# Antibody mutations at the surface of a tetratricopeptide repeat protein

The target is a tetratricopeptide repeat protein from Muribaculaceae: MSIPSHILNLIENNAVDEAIVSLDRFIEESGDSAEAYFQRGKLHWQAGHRREAINDYHRAVDIDSASPAREALRLSMSIMNFYNTDLYNP

The starting antibody Fv, with heavy (HC) and light (LC) chains each numbered sequentially, is: VH: QVQLVQSGGGLVQPGGSLRVSCAASGFTLSEYDMDWVRQAPGKGFEWVGRSENLQQNYTTEYAASVRGRFTISRHTSEDLLYLELNTVKTEDTAVYFCARAILYESPYGLLRLITDIWGQGTMVTVSS VL: DIQMTQSPSSVSASVGDRVIITCRASQGISYFVAWYQQKPGRAPRLLIYDGRNLHSGVPSRFSGRGSGTEFTLTINSLQPEDFATYYCQQDYREQLTFGGGTKVEIK

Here is the predicted structure of the unmutated complex.
Amino acid sequence: MSIPSHILNLIENNAVDEAIVSLDRFIEESGDSAEAYFQRGKLHWQAGHRREAINDYHRAVDIDSASPAREALRLSMSIMNFYNTDLYNP
Amino acid sequence: QVQLVQSGGGLVQPGGSLRVSCAASGFTLSEYDMDWVRQAPGKGFEWVGRSENLQQNYTTEYAASVRGRFTISRHTSEDLLYLELNTVKTEDTAVYFCARAILYESPYGLLRLITDIWGQGTMVTVSS
Amino acid sequence: DIQMTQSPSSVSASVGDRVIITCRASQGISYFVAWYQQKPGRAPRLLIYDGRNLHSGVPSRFSGRGSGTEFTLTINSLQPEDFATYYCQQDYREQLTFGGGTKVEIK
């Protein structure tokens, strides 16, 4: 499922909030897409939404193990550890 | 014993301001993300905002209904959490809760958020 | 915003009854649901996280099920201390949203 060109234009123009909303709608209407999750993950990371970004990267990798989201996931999880993220697992 | 103790609140006129405060007992507040959630009389809950922990430089996020009017902040030397309510409206009348937000990894690898400890609540009444 | 719709809004029940509370999300949220109990004048208490996991100290008569858009909280044998209002909450998005609540009352 290819990302529509109007959403790609939002991404390229750095319209972060609008792009996220448009990707939300695209994913909901068109189903899961590794590329859509990867792009939304990058936008969330840029917006400081670290948990949402990591989850989108994870979703992209689950669909397509060759997704560039795999490296993005590794790097973002590394940064979360640097911030002493408190994982609730006693 | 781990708990959150709130203070402040009270009666305020529309357009006015007040502050509510939240302090931790049994844990270090600066190490945790913290949420504010409100409950209008006889109603359910509305998320107000979040202050991320010290490692995230206390970065804040707000619900659209309060953005620009409310400010979440932390007292750096006393490890306190504040909610400053400005330009208040009658619809801001509610019990305000602070809650500790816990980020964790589910068995399926996704990051989740729960609010495991809530303060006792602070009533804010906006009335002329 | 993700809307969370709870039903019923209230239920009258007796001690020992089985009570089922339903929560529906306006979009797919996987298992990103928590359940809370609130007694009058009190702070809410976390019961269930991850849709089905009991929080520490919560009795096993509470259980959660569901995925996607439909979620349930079940109280298998209602006890006197369970008369309260119950809320679902999604954490699929940073902007958390809650269901409208289900008041469980004594019959």

All structures here are computed rather than measured, so every effect on binding is a prediction.

## 1. HC 103 and LC 28

With tyrosine in place of HC Leu103 and aspartate in place of LC Gly28, the variant ranks worse than the start. The tyrosine keeps leucine's contact with target Arg51 and reaches Met80, while the aspartate finds no steady partner. HC Tyr104 loses target Leu87 and LC Glu94 loses a backbone hydrogen bond to target Glu52, which may outweigh the added packing.

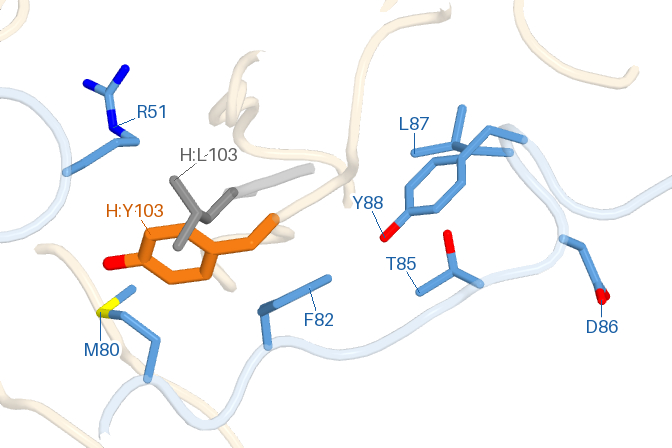
Tyrosine in place of HC Leu103 near target Arg51 and Met80, with the old side chain gray, the new one orange and target residues blue. Here and below, any dashes link polar atoms that lie close in one sampled model; the text counts only contacts that most of the models share.

## 2. HC 103, 110, 113 and LC 92

Aspartate, asparagine and phenylalanine in place of HC Leu103, Leu110 and Leu113, with histidine in place of LC Tyr92, score far below the start. No reliable pose emerges. The original residues lie against target Arg51, Asn55, His58 and Arg59, so lost packing is a plausible cause.

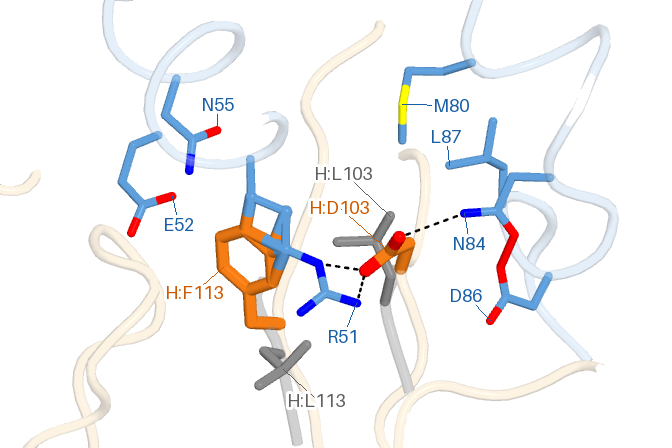
Aspartate at HC 103 and phenylalanine at HC 113, with target Arg51 and Met80.

## 3. HC 112 and LC 92

Computed binding goes down sharply with leucine in place of HC Arg112 and lysine in place of LC Tyr92. The antibody cannot be placed with confidence. HC Arg112 only grazes target Arg51, but the tyrosine rests on target Arg59, where lysine might meet charge repulsion.

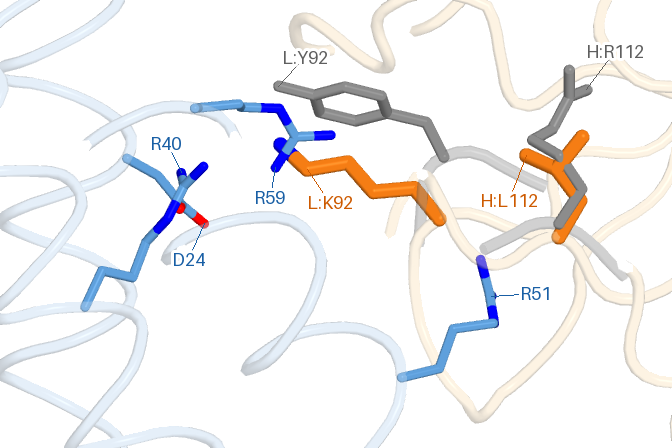
Lysine at LC 92 and leucine at HC 112, with target Arg51 and Arg59.

## 4. HC 32, 109, 111 and LC 93

Valine, arginine and isoleucine in place of HC Tyr32, Gly109 and Leu111, with lysine in place of LC Arg93, rank about level with the start, which is retained. The valine stays peripheral, and the new arginine leans on target His58. The isoleucine exchanges target Ile54 for Met77 and Phe82 and loses a backbone hydrogen bond to Arg51. Lysine preserves the salt bridge to target Asp24, suggesting that either positive side chain can serve.

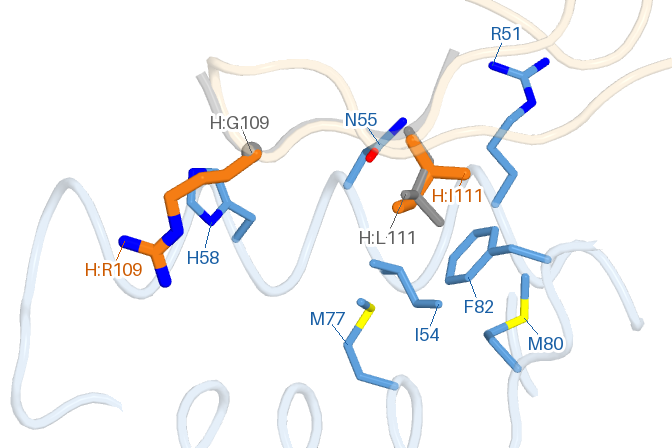
Isoleucine at HC 111 and arginine at HC 109, with target Arg51, His58, Met77 and Phe82.

## 5. HC 55 and LC 32, 55, 93

This variant has asparagine in place of HC Gln55 and isoleucine, serine and leucine in place of LC Phe32, His55 and Arg93, and it ranks far worse than the start. Its pose is uncertain. Leucine cannot form the salt bridge to target Asp24, although shortening the glutamine that lies on target Tyr83 could also contribute.

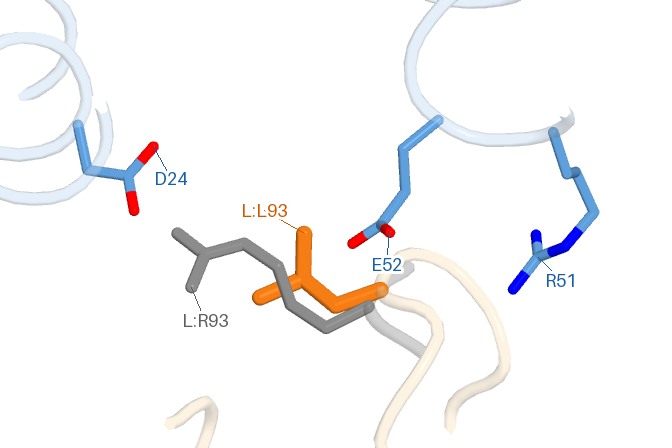
Leucine at LC 93, laid onto the earlier design's pose, with target Asp24, Arg51 and Glu52.

## 6. HC 104 and 105

Methionine in place of HC Tyr104 and tyrosine in place of HC Glu105 are expected to hurt the starting design greatly. Originally, the tyrosine packs against target Leu87 and the glutamate skims Met77 and Leu87. Without a dependable pose for the variant, these modest contacts leave the size of the loss unexplained.

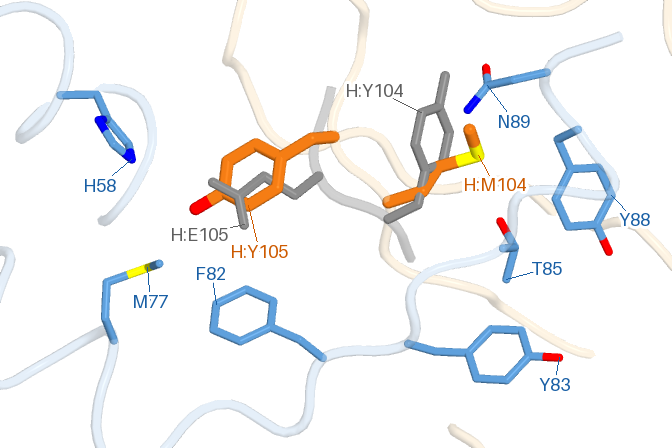
Methionine at HC 104 and tyrosine at HC 105, with target Met77, Phe82 and Tyr88.

## 7. HC 56 and 105

Asparagine in place of HC Gln56 and lysine in place of HC Glu105 score above the start, giving the best design so far. The shorter amide keeps the hydrogen bond to target Arg50 and adds packing on Tyr83. The lysine makes only glancing contacts, but nearby HC Leu103 gains target Met80 and Asn84 and takes over Leu87 from HC Tyr104. The benefit could come from either mutation.

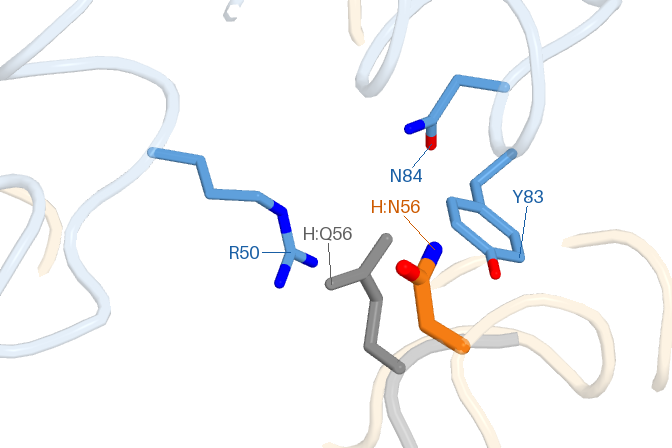
Asparagine at HC 56, with target Arg50, Tyr83 and Asn84.

## 8. HC 103 and 108

With isoleucine in place of HC Leu103 and serine in place of HC Tyr108, computed binding goes up from variant 7, and both are carried forward. Isoleucine packs more narrowly, on target Leu87, but its backbone hydrogen-bonds to that of Tyr88. The serine gains a backbone hydrogen bond to target His58, which tyrosine only brushes, and HC Leu113 settles against target Arg51. The CDR-H3 loop may sit better as a whole.

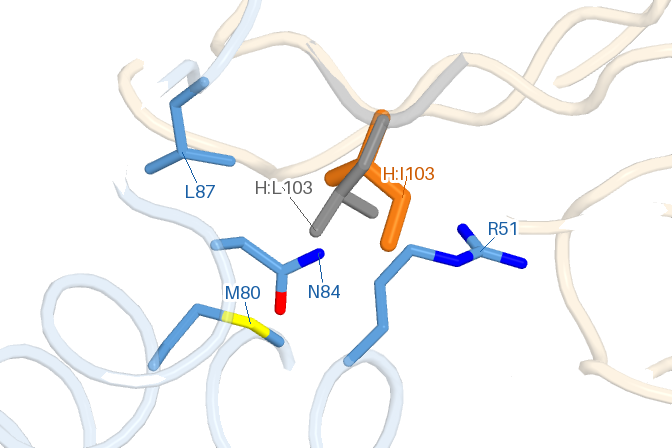
Isoleucine at HC 103, with target Arg51, Met80, Asn84 and Leu87.

## 9. HC 103 and LC 28

Leucine in place of HC Ile103, paired with glutamate in place of LC Gly28, ranks worse than variant 8. Leucine regains target Arg51, Met80 and Asn84 and keeps the bond to Tyr88, while LC 28 retains a backbone hydrogen bond to target Glu28. However, HC Leu113 loses target Arg51. That loss, or placing an acid near target Glu28, may account for the decline.

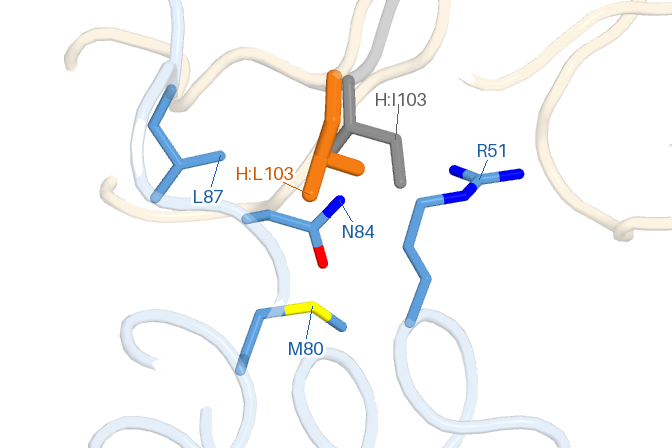
Leucine at HC 103, with target Arg51, Met80, Asn84 and Leu87.

## 10. HC 56 and 102

Valine in place of HC Asn56 and tyrosine in place of HC Ile102 leave computed binding essentially unchanged, so variant 8 stands. Valine touches target Arg50 but gives up the hydrogen bond to it and the packing on Tyr83. The tyrosine trades contact with target Tyr88 for packing on Asp86 and a hydrogen bond to its backbone, perhaps compensating.

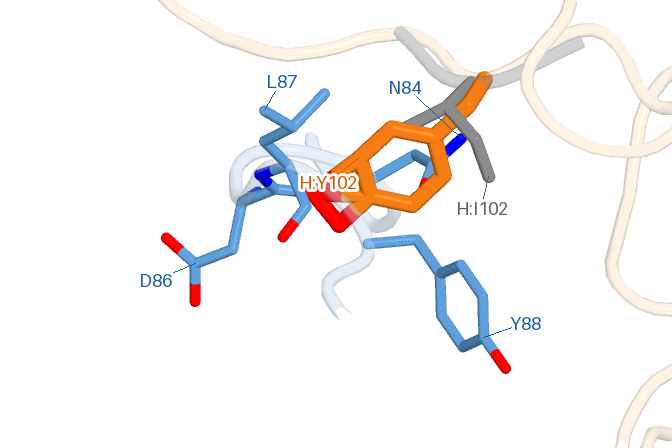
Tyrosine at HC 102, with target Asp86 and Tyr88.

## 11. HC 104 and LC 51, 91, 94

Arginine in place of HC Tyr104, with alanine, threonine and aspartate in place of LC Gly51, Asp91 and Glu94, ranks better than variant 8 and becomes the best design so far. Threonine keeps the backbone hydrogen bond to target Arg51 without the salt bridge, while the new aspartate preserves glutamate's bridge to that residue. Removing one acid may ease repulsion near target Glu52. The arginine loses packing on target Tyr88 and Pro90, and the alanine has no lasting contact, so the contacts do not clearly explain the gain.

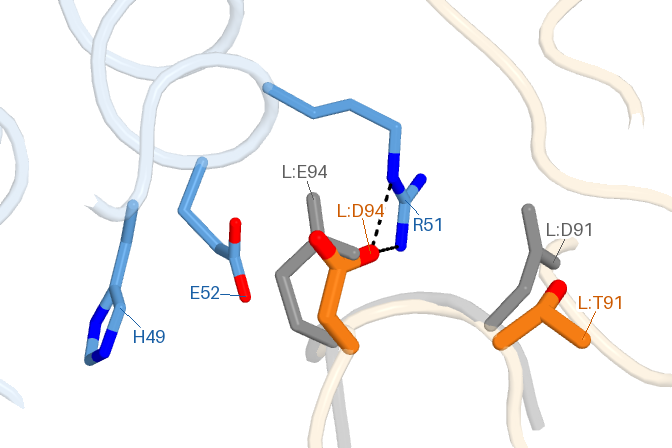
Aspartate at LC 94 and threonine at LC 91, with target His49, Arg51 and Glu52.

## 12. HC 111 and 113

Phenylalanine in place of both HC Leu111 and Leu113 scores far below variant 11. No trustworthy complex results. Both leucines pack against target Arg51, and HC Leu111 also meets target Ile54 and Met80. Rigid aromatic rings may be too large for this space.

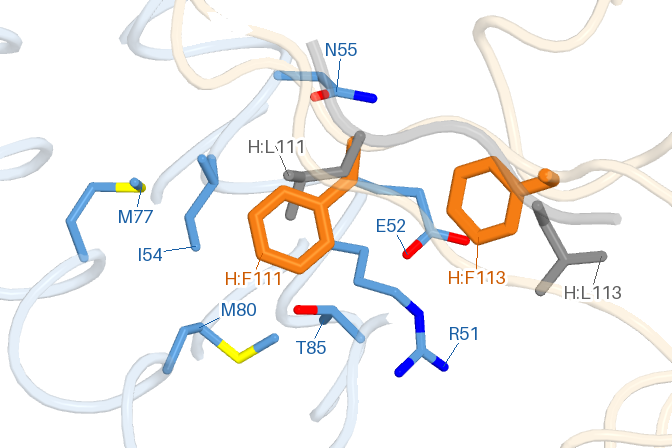
Phenylalanines at HC 111 and 113, with target Arg51, Ile54 and Met80.

## 13. HC 53 and LC 32

With isoleucine in place of HC Asn53 and histidine in place of LC Phe32, the design roughly ties variant 11 and is not kept. Histidine hydrogen-bonds to target Arg59, which phenylalanine's ring only skims, while isoleucine remains marginal. Elsewhere, HC Tyr32 and Arg104 gain target Asp86 and Pro90, but HC Asn56 and Glu61 lose hydrogen bonds to target Arg50 and His49. These shifts appear to cancel.

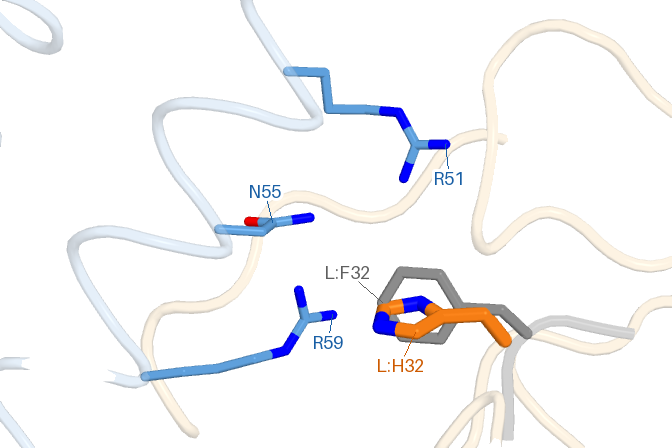
Histidine at LC 32, with target Arg51, Asn55 and Arg59.

## 14. HC 104, 110, 113 and LC 28

Leucine, arginine and valine in place of HC Arg104, Leu110 and Leu113, with alanine in place of LC Gly28, are expected to hurt variant 11 severely. The pose is unresolved. Arginine brings positive charge to a site that packs on target Asn55 and His58, near Arg59, and valine may be too short to reach target Arg51.

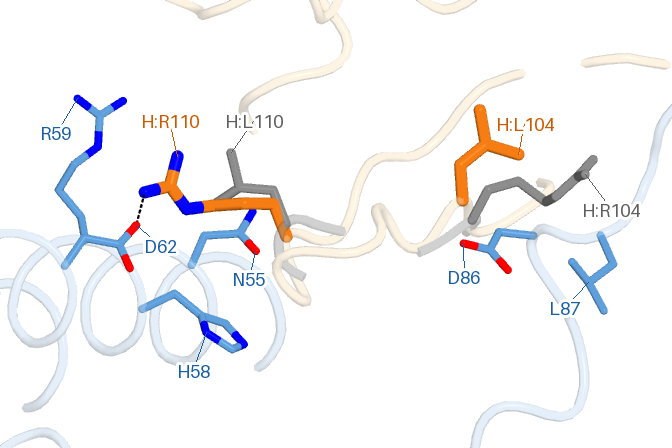
Arginine at HC 110 and leucine at HC 104, with target Asn55, His58, Arg59 and Leu87.

## 15. HC 55, 109 and LC 93, 94

Given tryptophan and asparagine in place of HC Gln55 and Gly109, and histidine and valine in place of LC Arg93 and Asp94, computed binding goes down steeply from variant 11. The HC positions keep their contacts with target Tyr83 and His58. The LC mutations remove the salt bridges to target Asp24 and Arg51, along with packing on His44 and Glu52, making them the likelier cause.

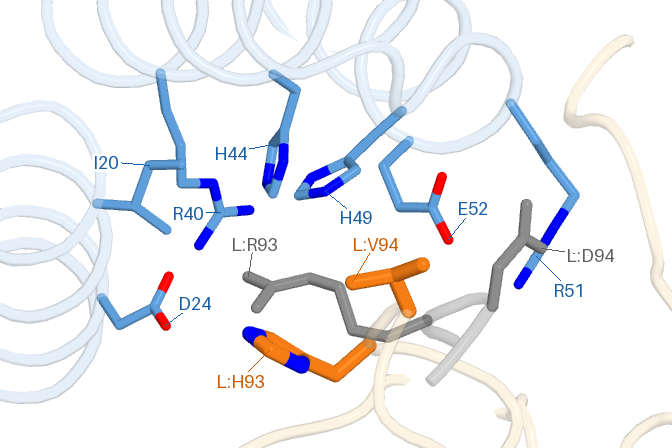
Histidine at LC 93 and valine at LC 94, with target Asp24, His49, Arg51 and Glu52.

## 16. HC 113 and LC 32

Isoleucine in place of HC Leu113 and leucine in place of LC Phe32 rank far worse than variant 11. Local contacts explain little: isoleucine still meets target Arg51, and LC 32 remains peripheral. Elsewhere, hydrogen bonds rearrange, with those to target His49 and Glu28 lost, and HC Glu61 approaches the like-charged target Glu52. Small changes in shape may shift how the antibody sits.

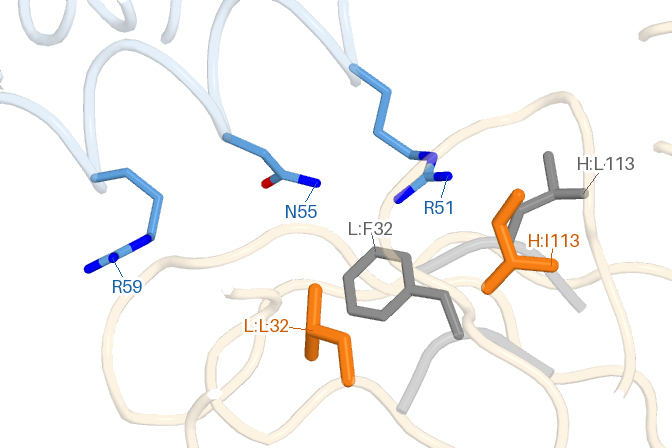
Isoleucine at HC 113 and leucine at LC 32, with target Arg51, Asn55 and Arg59.

## 17. HC 102 and 109

Valine in place of HC Ile102 and alanine in place of HC Gly109 score below variant 11. Valine loses a faint contact with target Asp86, while alanine keeps the backbone hydrogen bond to target His58 and adds packing there. The contacts offer no clear cause, though the loop's conformational preferences might change.

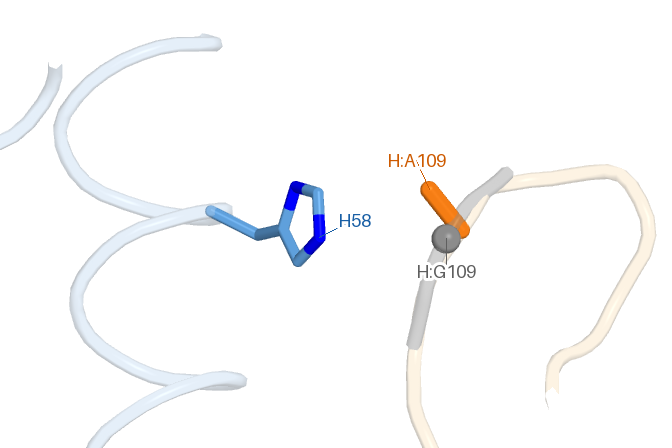
Alanine at HC 109, with target His58.

## The resulting design and the target's preferences

Variant 11 is the overall best and ranks far better than the start. It carries HC Asn56, Ile103, Arg104, Lys105 and Ser108, and LC Ala51, Thr91 and Asp94: VH: QVQLVQSGGGLVQPGGSLRVSCAASGFTLSEYDMDWVRQAPGKGFEWVGRSENLQNNYTTEYAASVRGRFTISRHTSEDLLYLELNTVKTEDTAVYFCARAIIRKSPSGLLRLITDIWGQGTMVTVSS VL: DIQMTQSPSSVSASVGDRVIITCRASQGISYFVAWYQQKPGRAPRLLIYDARNLHSGVPSRFSGRGSGTEFTLTINSLQPEDFATYYCQQTYRDQLTFGGGTKVEIK

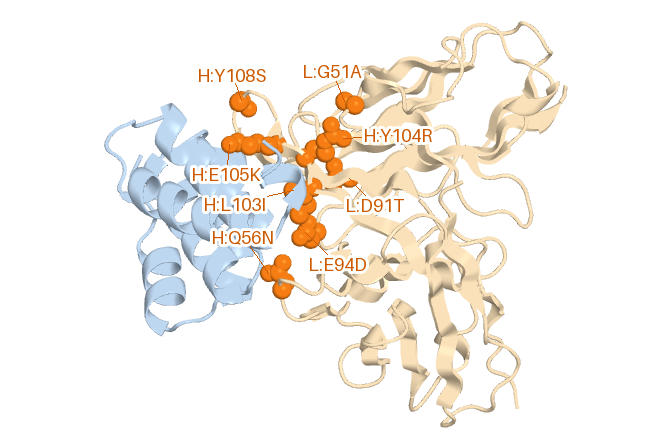
The final complex, with the target pale blue, the binder pale orange and side chains that differ from the start as orange spheres.

The predictions favor a binder that surrounds target Arg51. In the final model, aliphatic HC Ile103, Leu111 and Leu113 pack against it, the first two also reaching target Met80, while LC Asp94 pairs with its charge and LC Thr91 adds a backbone hydrogen bond.

Around this center, they favor a positive residue at LC 93 for target Asp24, tyrosine at LC 92 for target Arg40 and Arg59, and leucine at HC 110 for target Asn55 and His58. An acid at HC 52 and a short amide at HC 56 engage target Arg50, and the amides at HC 55 and 56 rest on target Tyr83.

The predictions disfavor removing the salt bridges at LC 93 and 94, replacing LC Tyr92, putting polar or charged residues at HC 110, and introducing rings at HC 103 or 111. Every variant that replaces HC Leu113 ranks far worse, even with isoleucine. Because no mutation is tested alone, these preferences are inferred from combinations.